Target, alkyl hydroperoxide reductase E from Actinomycetota: MTSSPAPGDPAPDFTLPDTHGTPTTLSDLRGTPVLVVFVPFAFSGTCTGELCALRDNIEDFETAGVRLLVISTDAVFTLKAWQAAEGYQFDLLSDFWPHGAVARQYGVLDEDAGHALRGSFLIDGDGIVRWSVVNPRGQARDLEDYRRAVEEI

Starting nanobody binder, numbered sequentially along its chain: QVQLVESGGGMVQPGGSLRLSCAASGFTVSSYQMHWVRRAPGKGPEWVSTINPRTGSTYYADSVKGRFTISRDNAKNTLYLQMNSLKPEDTALYYCAKRVLRSRGRPVDGAYWGQGTQVTVSS

A model of the two together, with the target as the first chain:
Amino acid sequence: MTSSPAPGDPAPDFTLPDTHGTPTTLSDLRGTPVLVVFVPFAFSGTCTGELCALRDNIEDFETAGVRLLVISTDAVFTLKAWQAAEGYQFDLLSDFWPHGAVARQYGVLDEDAGHALRGSFLIDGDGIVRWSVVNPRGQARDLEDYRRAVEEI
Amino acid sequence: QVQLVESGGGMVQPGGSLRLSCAASGFTVSSYQMHWVRRAPGKGPEWVSTINPRTGSTYYADSVKGRFTISRDNAKNTLYLQMNSLKPEDTALYYCAKRVLRSRGRPVDGAYWGQGTQVTVSS
């Protein structure tokens, strides 16, 4: 099992399609802090609750200069439907194929169940992880922890 | 309305220094992530440096790290780029940019850029 990058480690680079199929590459975002949020499944109640909290408080991240990238192993069209249904303004990226490859690089792929754990990684403008959390599938992440982390970035 | 006016460019010998200025109006510079971007002849735009709004944290492209310094003067609402140890490959049109925040799916005009200021480094 791959260990998650720890604060001070370089964030593993990736290229994943957004909900329109357009590739997004982490290393192209240098200069901009990035909050990468892995979720187990589109449309689940816990994942939806977490992303709605981010959606409803998006100004906390935008005014801090932080770009949100949400990643799951769901296919592009599934994420597109979820984004449209909930009105998410941030990007959703598909780690569907190779299945869970980016979640595995971040040490947050549940290899038995085939979905991502609830891992979040705040990556600074130099591509270095500054804060992280990894929760099991059943445990939602706390919005206040995100707020606290982005205040330092 | 947002305006950004770059200045301070010019011709300089290799190893020289220049300081670029970006006078901003229509918003408070310290409240937004601000960038310097350059466009060299025959190349697409290249990110140079960023300053974050809250912490003032700064980030630099590897090609300029250690030679360039981004800063801001909040009283003058102005962004700066101090460029030292200039090289011929630093020759470019330099722009300052305000991060554009897309809000709730509404269309947004693109990023706000100034007109640019030309920096030419040659013997």

Every structure and outcome here is a computed prediction, not a laboratory measurement.

What does the replacement R99H in CDR3 do to the starting binder?

Result: It is predicted to destabilize the complex, so the starting design remains the current lead. R99 brushes target T32, G65 and R67, whereas histidine makes no lasting contact. Binder N52 also loses its hydrogen bonds to the backbone of target A64 and I153, suggesting that the effect spreads to CDR2.

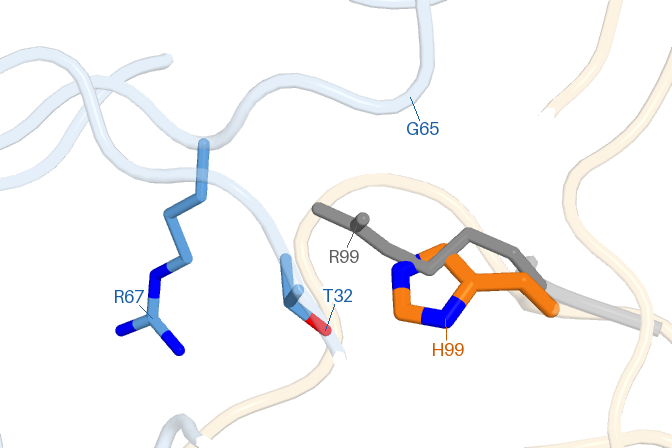
R99H with target T32, G65 and R67, showing the old side chain in gray, the new one in orange and target residues in blue. Throughout, dashed lines are the polar contacts of just the one model drawn; the text goes by what most predictions agree on, which may be fewer bonds.

How does Y59T in CDR2 compare with the current lead?

Result: This variant is expected to be a much weaker binder. Y59 rests against target G31, P33, D124, G125 and D126, and with threonine no reliable binding pose emerges. A small side chain probably cannot span these two target loops as the aromatic ring does.

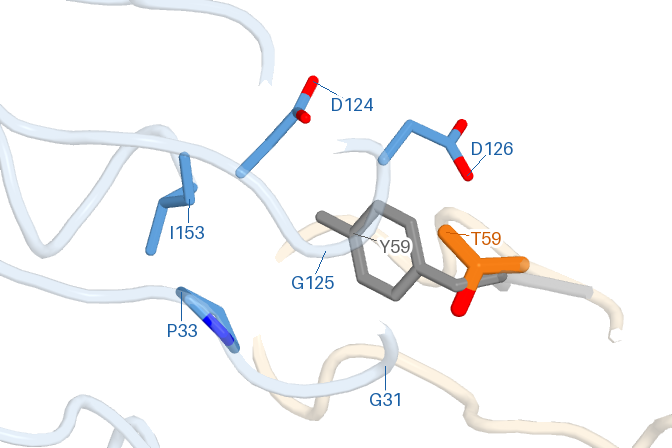
Y59T with target G31, P33, D124, G125, D126 and I153.

What follows from S103N in CDR3?

Result: Predicted binding is essentially unchanged, and serine stays. S103 has no persistent partner, while N103 hydrogen-bonds to target R67. That bond uses the binder's backbone, so it need not reflect a preference for asparagine.

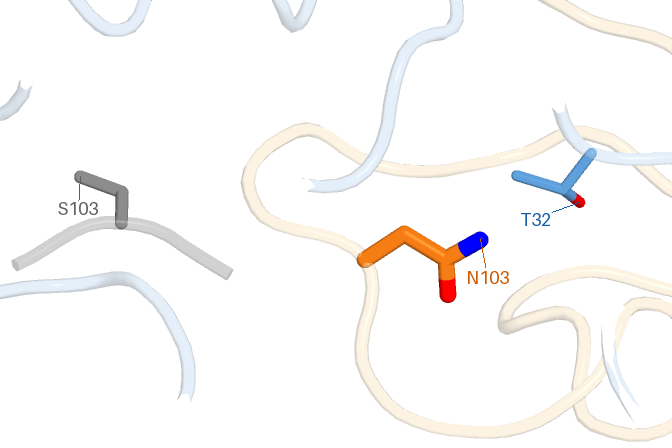
S103N with target T32, the old binder superimposed on the new pose.

How does the complex respond to R104I in CDR3?

Result: The replacement is predicted to destabilize it severely. R104 only grazes target Q89, yet the isoleucine variant cannot be placed with confidence. Losing a long, positively charged side chain may matter, but that faint contact does not explain so large an effect.

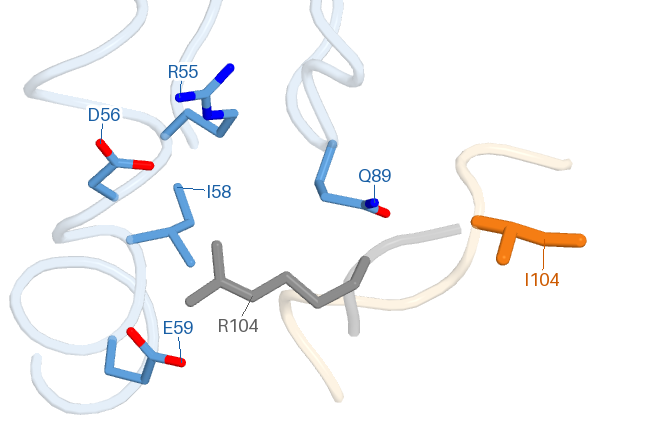
R104I superimposed on the earlier design's pose, with target R55, D56, I58, E59 and Q89.

What happens with R99Y in CDR3?

Result: The variant is predicted to bind about as tightly as the current lead and is not adopted. Tyrosine keeps arginine's light contact with target T32 and R67. Binder P53 gains packing against target T63, and binder L101 against target F61 and R67, but binder K65 loses its salt bridge to target D126. These changes may cancel out.

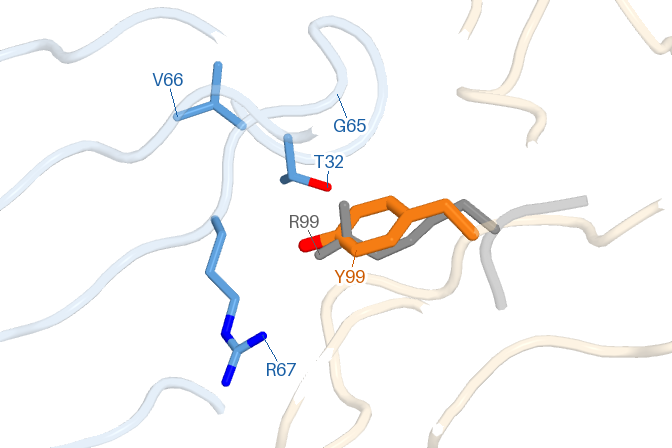
R99Y with target T32, G65, V66 and R67.

Does G105E in CDR3 alter binding?

Result: Weaker binding is predicted, so glycine stays. G105 has no lasting target contact, and the glutamate variant has no dependable pose. The loop may need glycine's flexibility or tolerate a negative charge poorly, though the contacts cannot settle this.

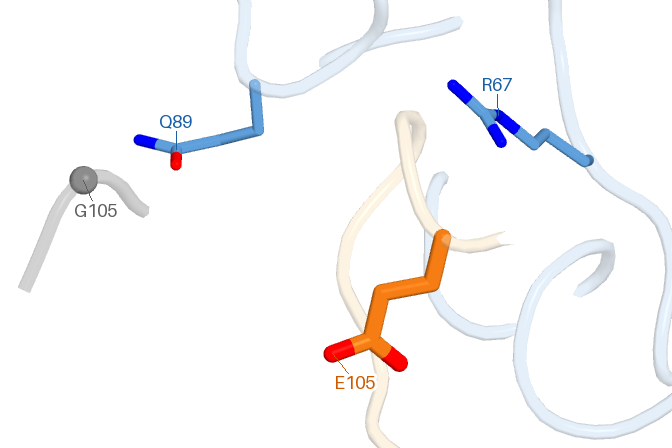
G105E superimposed on the earlier design's pose, with target R67 and Q89.

What is the effect of S57N in CDR2?

Result: It is predicted to stabilize the complex, and this variant becomes the current lead. Serine merely brushes target I153, while asparagine packs against it and hydrogen-bonds to the backbone of target E152 and I153. The longer amide side chain seems able to reach polar groups at the target's C-terminus that serine misses.

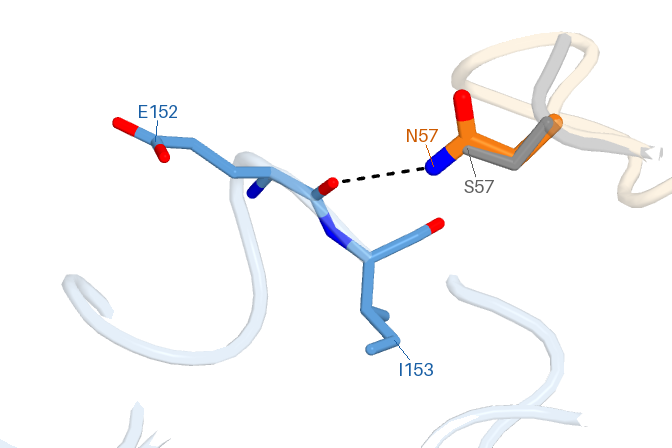
S57N with target E152 and I153.

How does the current lead fare with N52Y in CDR2?

Result: The variant is predicted to bind far more weakly and is set aside. N52 lies against target P33 and hydrogen-bonds to the backbone of target A64 and I153. With tyrosine the binder's placement becomes uncertain, perhaps because a bulky ring cannot reproduce the compact amide's bonds in this space.

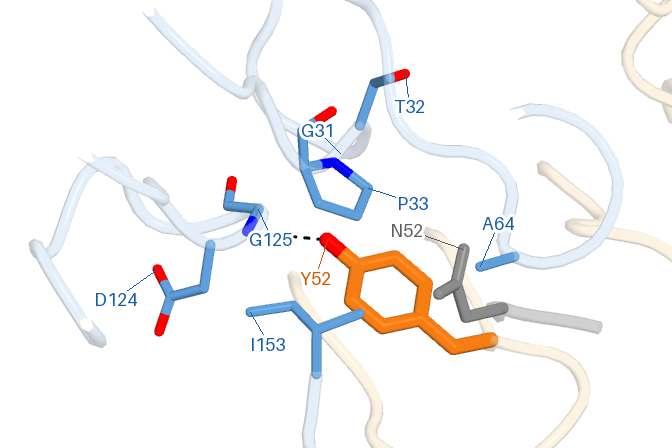
N52Y with target residues including P33, A64 and I153.

What do Q33L in CDR1 and R99Q and P107T in CDR3 do together?

Result: The variant is expected to be a stronger binder, and all three replacements join S57N in the current lead. Binder Q33 hydrogen-bonds to target T32 and the G65 backbone, whereas leucine simply packs against G65. Glutamine at binder position 99 retains only a light touch on target T32.

Binder T107 keeps proline's packing against target L29 and adds hydrogen bonds to target T32 and the backbone of D28, L29 and R30. Unlike proline, threonine offers both a hydroxyl and a backbone NH. These gains may outweigh losses elsewhere, including hydrogen bonds from binder T50 to target G31 and from binder N52 to target A64, but no replacement can be credited alone.

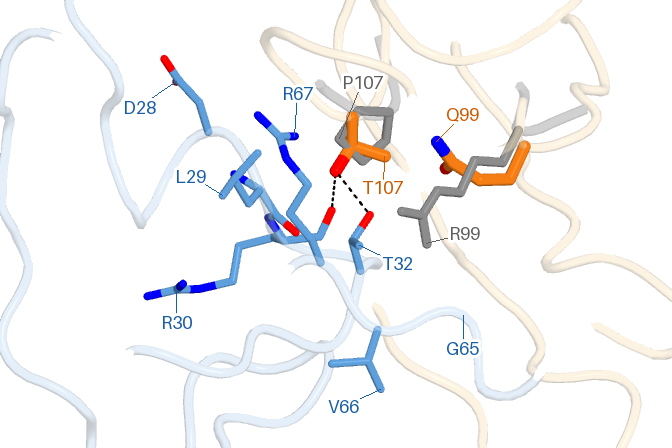
P107T and R99Q with target residues including D28, L29, R30 and T32.

What comes of combining Y59F in CDR2 with S103V and R104I in CDR3?

Result: Much weaker binding is predicted, and none is kept. In the current lead, Y59 packs against target D124, G125 and D126, S103 grazes target R67, and R104 forms a salt bridge with target D91. The variant has no reliable pose. Since R104I alone is very damaging in the starting design, it is a plausible cause, but the other two may contribute.

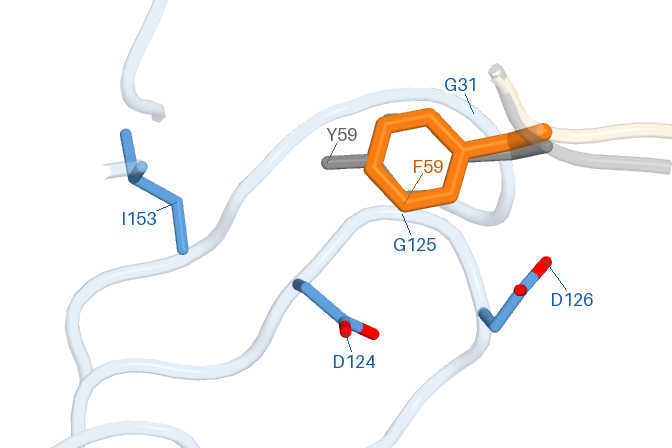
Y59F with target G31, D124, G125, D126 and I153.

Does V108I in CDR3 make a difference?

Result: The predicted stability of the complex is about the same, and valine stays. Neither side chain makes steady contact with the target, so the extra carbon apparently has nothing there to engage.

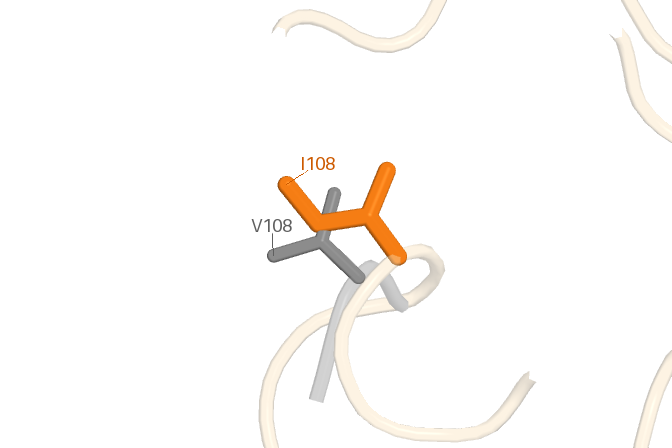
V108I, with no target residue near enough to draw.

What does T55I in CDR2 do?

Result: The variant is predicted to bind more tightly and becomes the current lead. Threonine's hydrogen bond to the backbone of target I153 gives way to faint contacts with target E151, E152 and I153. Meanwhile, binder L33 gains packing against target T32, and binder P53 against target A64 and G65. The benefit may therefore be indirect, arising from how the binder's loops settle.

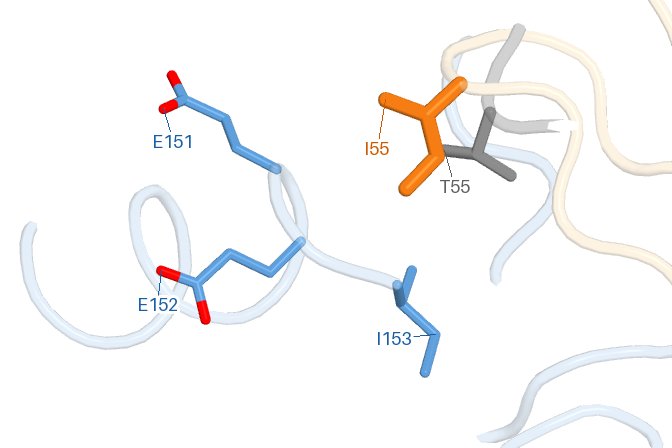
T55I with target E151, E152 and I153.

How does V108I behave with I55 now in the binder?

Result: Predicted binding hardly moves, so the replacement is not carried forward. As before, neither valine nor isoleucine finds a steady partner on the target.

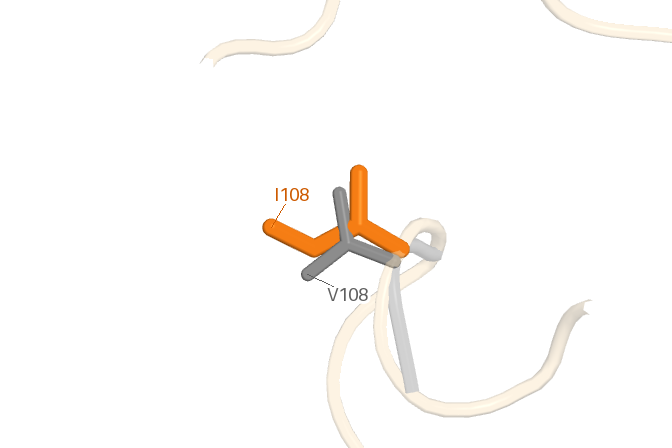
V108I, with no target residue close enough to appear.

What is the outcome of N52L in CDR2?

Result: A far weaker binder is expected, and asparagine stays. Leucine packs against target P33 but gives up the hydrogen bond to the target's I153 backbone. Elsewhere, packing is both gained and lost, and binder Y60 loses its backbone bond to target D126. Together with N52Y, this suggests that the site needs a compact polar side chain.

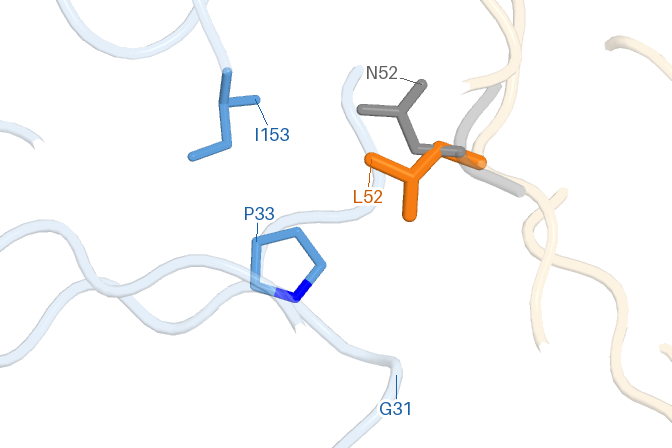
N52L with target G31, P33 and I153.

How does T50Y in CDR2 affect the complex?

Result: It is predicted to destabilize the complex greatly and is dropped. T50 sits against target G31, while the tyrosine variant cannot be positioned reliably. Glycine allows a close approach to the target's backbone, which probably leaves little room for a ring.

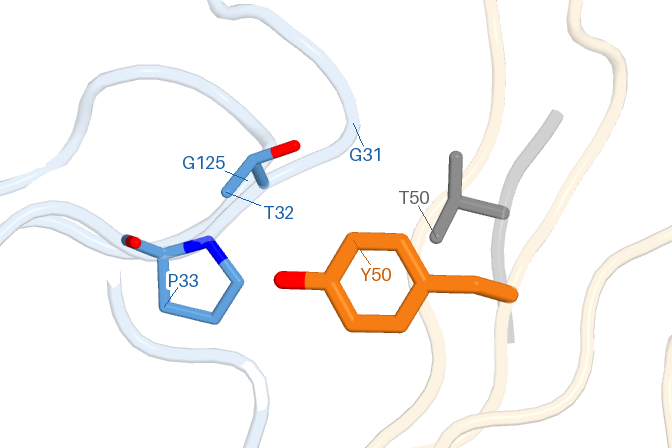
T50Y with target G31, T32, P33 and G125.

What changes with L33I in the binder's CDR1?

Result: The variant is predicted to bind much more weakly, so leucine stays. Leucine packs against target T32, P33 and G65, but isoleucine keeps only G65. Binder T107 also loses its hydrogen bond to target T32, while gaining one to the target's D28 backbone. The two side chains are isomers, so the position of the branch appears to matter.

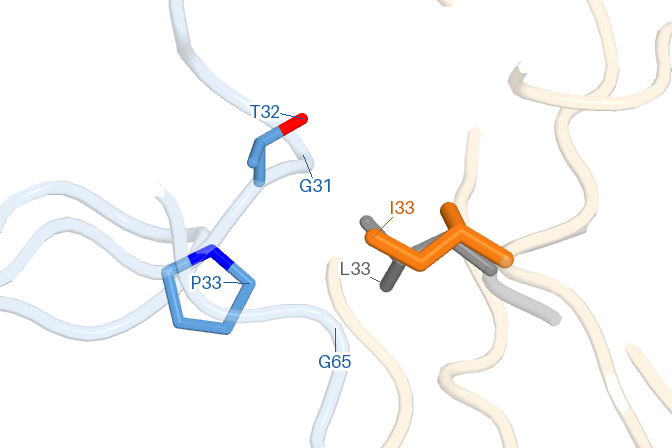
L33I with target G31, T32, P33 and G65.

Where does R104K in CDR3 leave the design?

Result: It is expected to be a comparable binder, and arginine is retained. Lysine preserves the salt bridge to target D91 and packs against that residue, although the backbone hydrogen bond to target R67 disappears. The contrast with R104I suggests that positive charge is the useful feature.

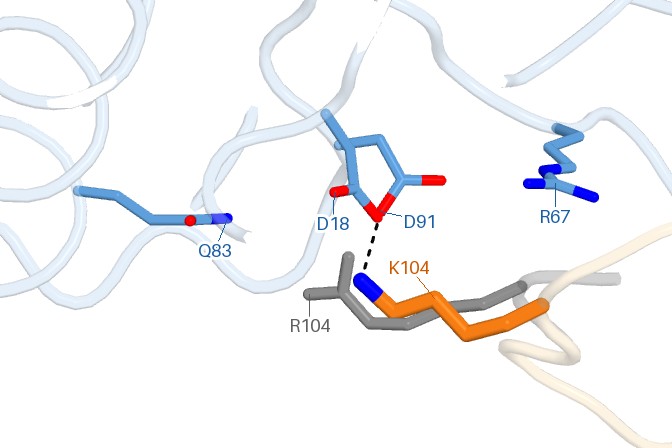
R104K with target D18, R67, Q83 and D91.

How does Q99S in CDR3 compare with the current lead?

Result: A large destabilization is predicted, and glutamine stays. Its light contact with target T32 vanishes with serine. Binder L101 gains packing against target G65, but binder R104 loses its salt bridge to target D91, and binder Y60 its backbone bond to target D126. Arginine, tyrosine and glutamine all reach target T32, while histidine and serine do not, so that reach may help support the wider interface.

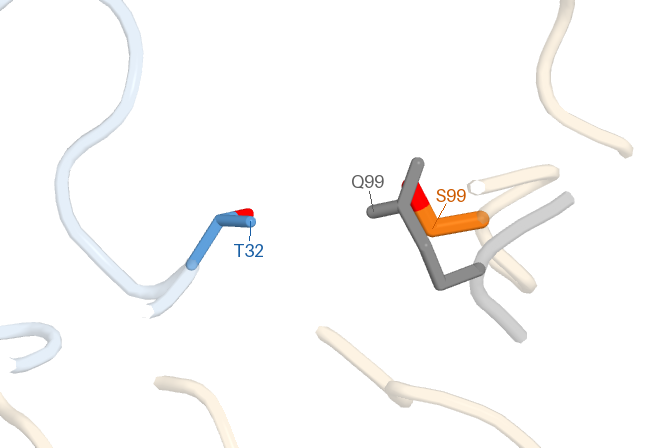
Q99S with target T32.

The best design overall carries Q33L, T55I, S57N, R99Q and P107T. It has a confidently modelled interface and is predicted to bind far more tightly than the starting nanobody.

Final sequence: QVQLVESGGGMVQPGGSLRLSCAASGFTVSSYLMHWVRRAPGKGPEWVSTINPRIGNTYYADSVKGRFTISRDNAKNTLYLQMNSLKPEDTALYYCAKQVLRSRGRTVDGAYWGQGTQVTVSS

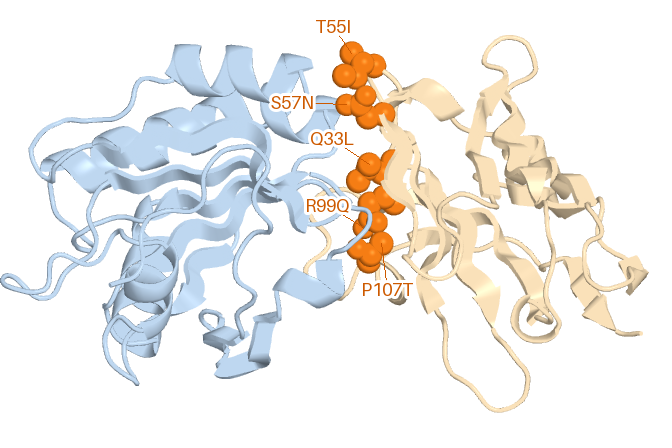
The final complex, with the target in pale blue, the binder in pale orange and side chains that differ from the start as orange spheres.

Against this target, the predictions favor hydrogen bonds to exposed backbone, supported by closely fitted packing. Binder N52 and N57 supply amides for the target's C-terminal I153, and binder T107, introduced only in combination, bonds along target D28 to R30 and to T32. Packing favors leucine at binder position 33, a small residue such as threonine at 50, and tyrosine at 59 against target D124 to D126. Isoleucine at 55 seems to help indirectly.

In CDR3, the predictions favor a positive charge at 104 opposite target D91, a side chain at 99 that reaches target T32, and glycine over glutamate at 105. They argue against bulky rings at binder positions 50 and 52, hydrophobic replacements at 52 and 104, isoleucine at 33, and short side chains at 59 and 99.